Mutational study of a minibinder against a Lactobacillus phosphotransferase

The target was a possible N(Pi)-phosphohistidine--sugar phosphotransferase from Lactobacillus.

Target sequence: MNIVGVRIDGRLVHGQVANLWTPKLQVDRIIVIDDAASTDDIQKSGLRMATPMTTRLSVLNYKVAADHINNERYGKQRVFLVAKKPQEYLKLLNEGVQLKSINVGTMSQTPTTKAVTKQINVEQEDIEVFDEIAKKGVELTAQLTPSDESHDFMKLLDAVR

Starting binder sequence: DFFRRQLAALLKALKANGFNVSSDDDDEDDGRVVRIVLHLMQAAYEDGALSFEEAFEAAKKKYNLSDNQVEKLRKALEIYYNVLEALSQ

Predicted structure:
């Protein structure tokens, strides 16, 4: 299998992922890594409806996702990983999944988040997880859409430390 | 909202008729068929419903389906249209 993209998106699959990134990267399969959605038929159905039928969809927890990736389940498919939080990708890395880079697209605001950008909101815990991911040699970028400029996410993150 | 109630009723009816609506992987026949029906339901909500026959023929033309998937699609669409009828009463 060929991991052609890895993205953090607070809404998982919606317009930017479905209509912009998926065609740009010529994605065959989106793997959503989200524990709640993997066990909730309503949330899973929402993702199924949001994903164009020309793109395959898997909605998995991190253990199943790591198993499928490490065992090459999807053959030669072009795979796009999507999760809400960096924690999911750290868990994949700890399961032996190899990732070259992660694009931080959007992260949802809560009462306790700090805004790195208008679209990217982080908890203190997220900052620590991003640091662990960077220590493992994974590149972190911030690029909202394919037509936007890509930025060094870790430099942006420094402003809210 | 009414759409979420329709969705819940459809998923319940599909489960009751032996469909695996919980498939984690879209490669399975039930997963693909359920997803086709979900897309048809969303389109009907946005643009108005097709008849059963129109929906079935359109899906067969659009999604290069195996014989097994065609038979499962027919059953799933029958369930969907029965749910729509039940909710209209």

All structures and binding effects described here were computed, and would need to be confirmed by experiment.

In the first trial, the S22A variant was predicted to bind worse than the starting design and was dropped. Ser22, in a binder loop, had hydrogen-bonded to target Asp41. Alanine kept the backbone hydrogen bond to target Lys44 but had no hydroxyl for Asp41, which probably accounted for the loss.

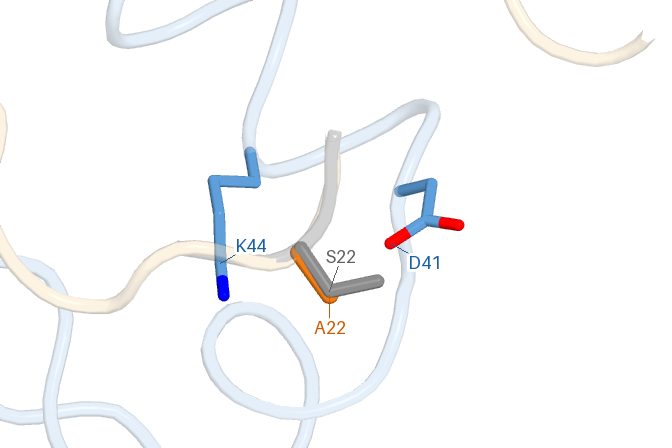
S22A beside target Asp41 and Lys44, with the old side chain in gray, the new one in orange and target residues in blue. Throughout, dashed lines are the polar contacts of just the one model drawn; the description keeps to bonds found in a majority of the models.

The predicted consequence of D26R was greatly weakened binding, and the starting design stood. Asp26, in the same loop, had rested against target Leu57 and shared a backbone hydrogen bond with it. The variant could not be placed reliably, although a long, positive side chain would plausibly fit poorly near target Arg56.

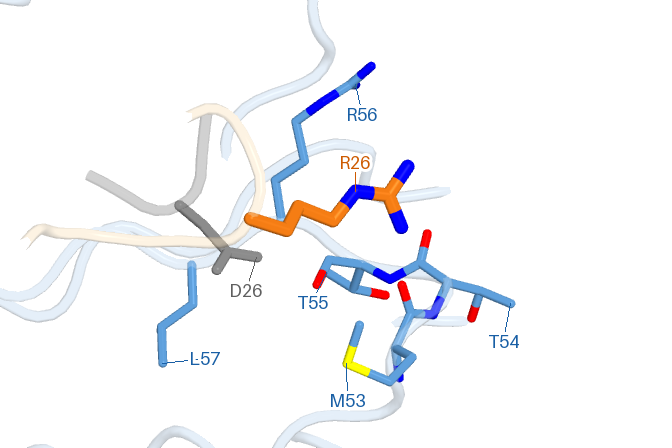
D26R laid onto the earlier design's pose, with target Met53 through Leu57.

When the binder acquired L38F, the modelled complex became much less stable, and the mutation was discarded. Leu38, in the binder's second helix, had lain against target Ser45, Arg48 and Met49. Phenylalanine touched the same residues, so the contacts did not explain the result; the ring may have been too bulky.

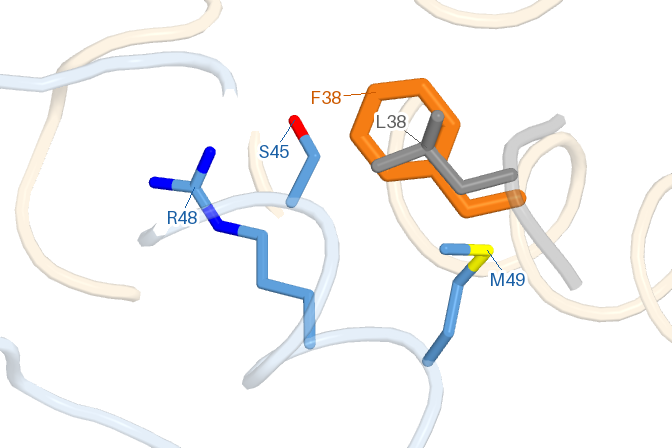
L38F with target Ser45, Arg48 and Met49.

The binder was next changed by D24P. Predicted binding improved, making this the best design so far. Proline gave up the loop aspartate's salt bridge to target Lys44 and its contact with Leu60, but kept the backbone hydrogen bond with target Val59, while binder Asp25 settled against target Tyr74. Proline restricts the backbone and may have held the loop in a shape suited to the target strand.

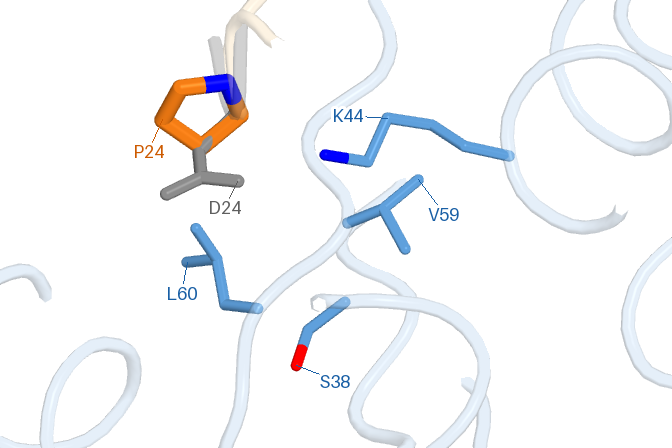
D24P with target Ser38, Lys44, Val59 and Leu60.

There was reason to expect that R32Y+E78K made binding stronger, and both mutations were carried forward. In the binder's second helix, Arg32 had only grazed target Met53, whereas tyrosine lay against it. Binder Ile36 lost its close contact with that methionine, and binder Val21 gained one with target Asp41. Position 78, in the fourth helix, made no lasting contact in either form. Aromatic rings pair well with methionine, but neither mutation was tested alone, so the gain could not be assigned.

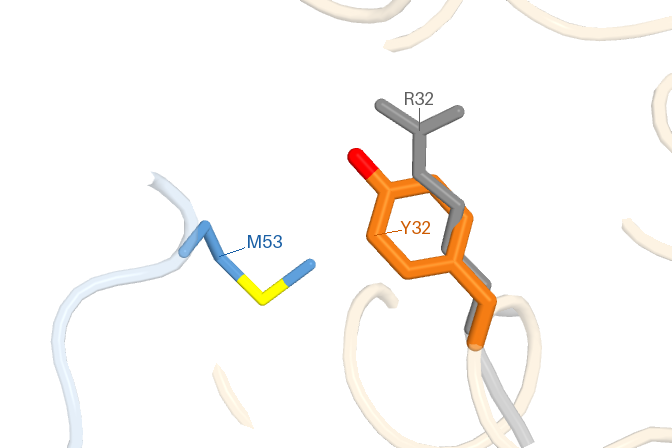
R32Y beside target Met53.

The V34E variant was predicted to bind far worse than the best design so far and was dropped. Val34, in the binder's second helix, had lightly touched target Arg48. Glutamate formed no salt bridge or other lasting contact. Binder Val21 and Ser23 lost their backbone hydrogen bonds to Arg48, and binder Arg35 came close to its like charge, suggesting that the arrangement around this target arginine had been disturbed.

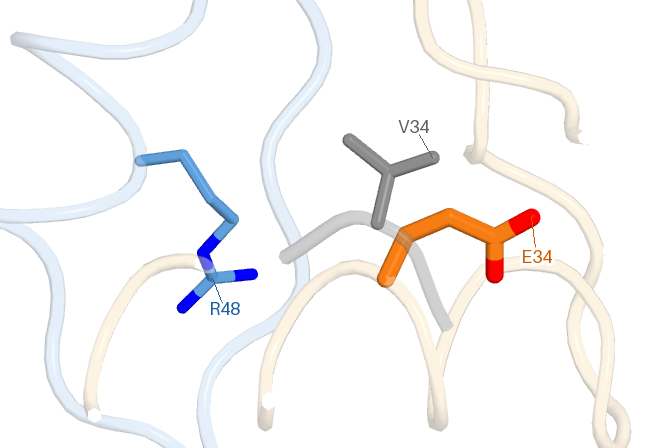
V34E beside target Arg48.

The computed consequence of K12E was strengthened binding, and this variant became the best design so far. Neither residue at this position in the binder's first helix held a contact with the target, so the contacts offered no explanation. A longer-range electrostatic effect was possible.

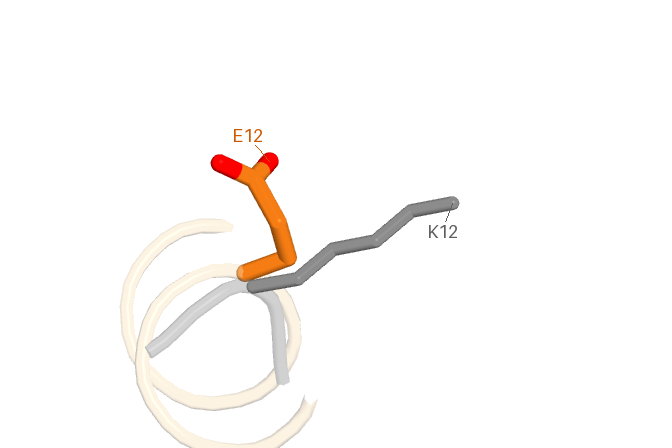
K12E, with no target residue close enough to be drawn.

With S23E+N82D, the complex was expected to be less stable, and the pair was set aside. Binder loop residue Ser23 had made a backbone hydrogen bond to target Arg48, whereas glutamate merely brushed target Lys44. Position 82, in the fourth helix, had no persistent contact before or after. The lost bond was a plausible cause, though the trial did not separate the mutations.

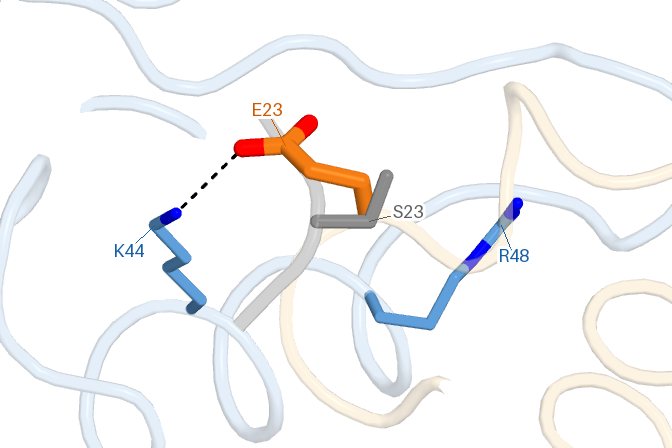
S23E with target Lys44 and Arg48.

The binder was then changed by A49P. Essentially no net effect on predicted binding followed, and the mutation was not retained. Neither alanine nor proline at this loop position engaged the target.

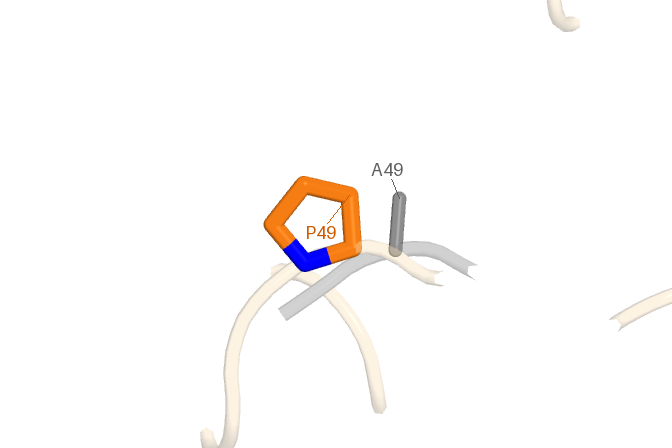
A49P, with no target residue near enough to be shown.

R35M was expected to make binding much weaker and was rejected. From the binder's second helix, Arg35 had hydrogen-bonded to the backbone of target Arg48, Thr51, Pro52 and Thr55. Methionine still leaned on Arg48 and Met53, but its side chain could donate no hydrogen bonds. The backbone bonds of binder Val21, Ser23 and Pro24 also disappeared, suggesting that Arg35 helped to seat the loop as well.

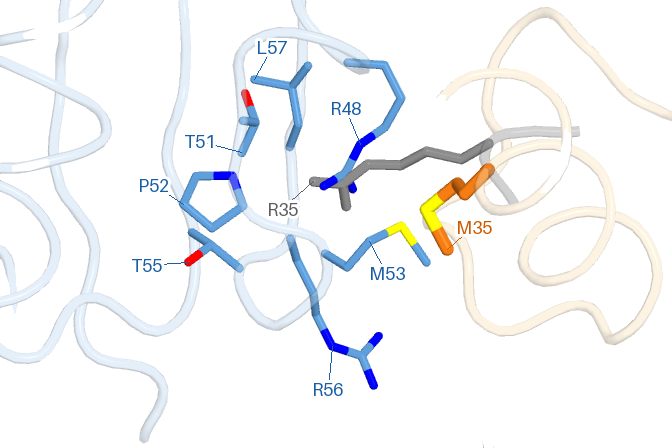
R35M with target residues including Arg48, Thr51, Pro52, Met53 and Thr55.

The D27E variant bound worse in the predictions and was dropped. Binder loop residue Asp27 had formed salt bridges with target Arg29 and Arg56 and nestled against the latter. Glutamate retained only the bridge to Arg29. Since the charge was unchanged, the extra methylene probably put the carboxylate out of position.

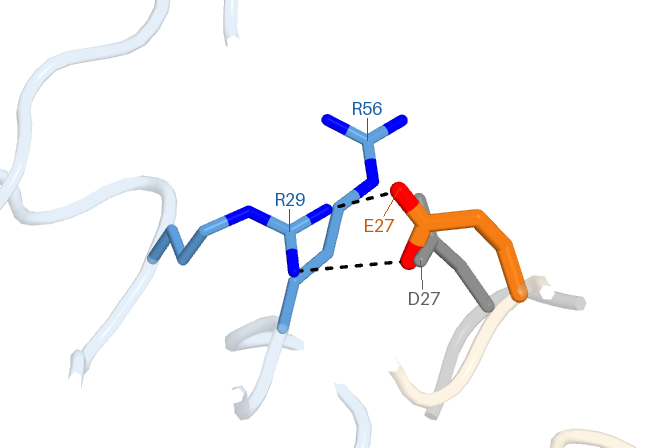
D27E with target Arg29 and Arg56.

The modelled consequence of I36F was sharply weakened binding, so isoleucine stayed. At this second-helix position, phenylalanine turned a marginal contact with target Met53 into a close one. However, binder Tyr32 lost its hold on Met53, and binder Arg35 lost both its hydrogen bond and its packing with target Arg48. The ring appeared to gain its contact at its neighbours' expense.

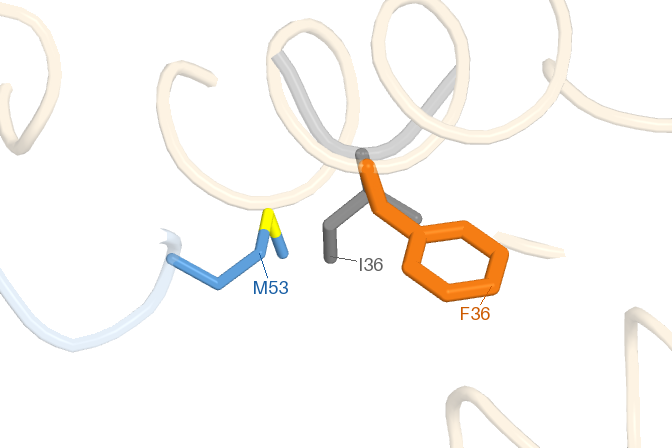
I36F beside target Met53.

Once the binder acquired L11D, the complex was predicted to be far less stable, and the mutation was discarded. Leu11, in the binder's first helix, had sat against target Asp41 and Ile42. No dependable arrangement emerged for the variant, but aspartate would be expected to remove hydrophobic cover from Ile42 and repel Asp41.

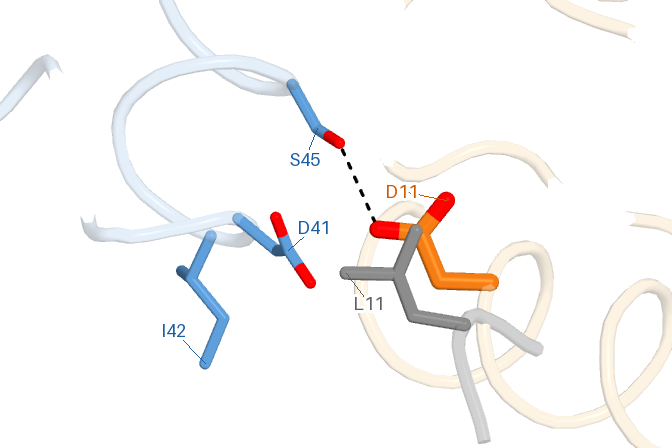
L11D with target Asp41, Ile42 and Ser45.

The binder was changed by D26Q+Y32F. Predicted binding was severely impaired, and neither mutation was kept. Binder Asp26 had fitted against target Arg56 and Leu57 and hydrogen-bonded to the Leu57 backbone. Glutamine kept none of this, and binder Val21, Ser23 and Pro24 lost their backbone bonds. Binder Phe32 still met target Met53, as tyrosine had. The contacts thus pointed toward position 26, without excluding a cost from Y32F.

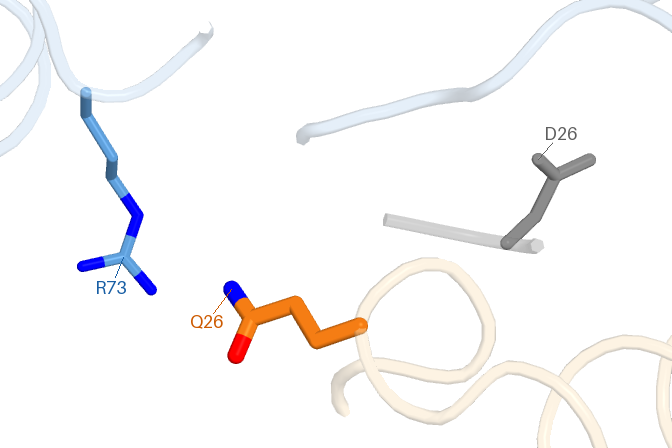
D26Q with target Arg73, showing the old binder laid onto the new pose.

There was reason to expect that S23D+H39Y made binding much weaker, and the pair was rejected. His39, in the binder's second helix, had hydrogen-bonded to the backbone of target Arg48 and Thr51 and touched Met49 and Met53, while binder Ser23 had made its backbone bond to Arg48. Neither replacement maintained a contact. Binder Asp25 switched its salt bridge from target Arg29 to Arg48 and the first helix gained contacts, suggesting a shifted binder. Either mutation could have contributed.

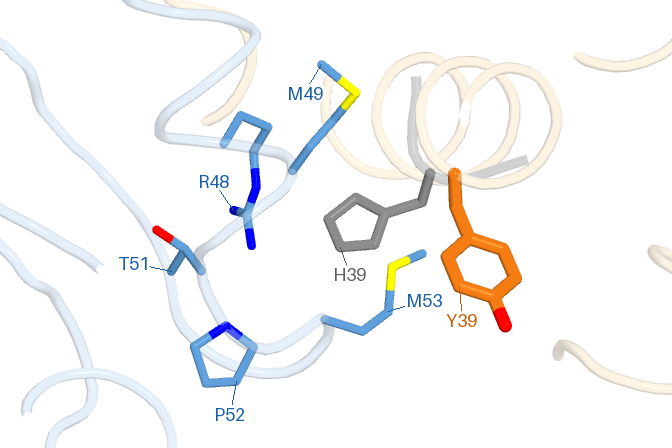
H39Y with target Arg48, Met49, Thr51, Pro52 and Met53.

The predicted consequence of D26E was greatly weakened binding, and aspartate was retained. Glutamate lost the hydrogen bonds to target Leu57 and only skimmed that residue, while binder Asp27 no longer lay against target Arg56. Together with the arginine and glutamine variants, this suggested that position 26 needed aspartate's short reach, and that negative charge alone was insufficient.

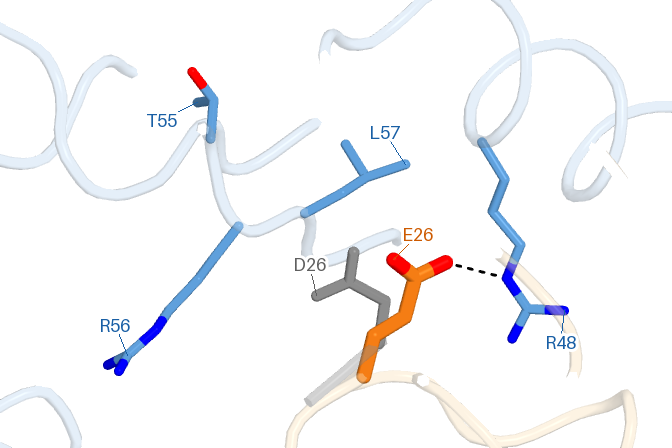
D26E with target Arg48, Thr55, Arg56 and Leu57.

The best design overall carried K12E+D24P+R32Y+E78K. It was predicted to bind far better than the starting design, with a confidently modelled interface.

Final binder sequence: DFFRRQLAALLEALKANGFNVSSPDDDEDDGYVVRIVLHLMQAAYEDGALSFEEAFEAAKKKYNLSDNQVEKLRKALKIYYNVLEALSQ

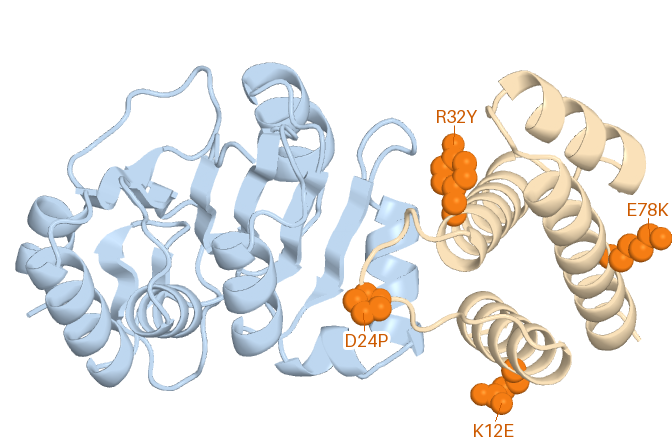
The whole final complex, with the target in pale blue, the binder in pale orange and side chains that differ from the start as orange spheres.

Against this target, the predictions favored a binder loop that paired its backbone with target Leu57 and Val59 and offered acids to target Arg29, Arg56 and Arg73. Within that loop they preferred a hydroxyl at position 22, proline at 24 and short aspartates at 26 and 27, with Ser23 left in place. In the binder's helices they favored leucines at 11 and 38 against the target helix, and arginine at 35 to hydrogen-bond to the target backbone. Binder His39 also bonded to that backbone and Tyr32 set an aromatic ring against target Met53, although both positions were varied only in paired mutations. Glutamate at 12 helped without direct contact. The predictions disfavored longer side chains at 26 and 27, bulky rings at 36 and 38, and acids at 11 and 34, and probably also at 23.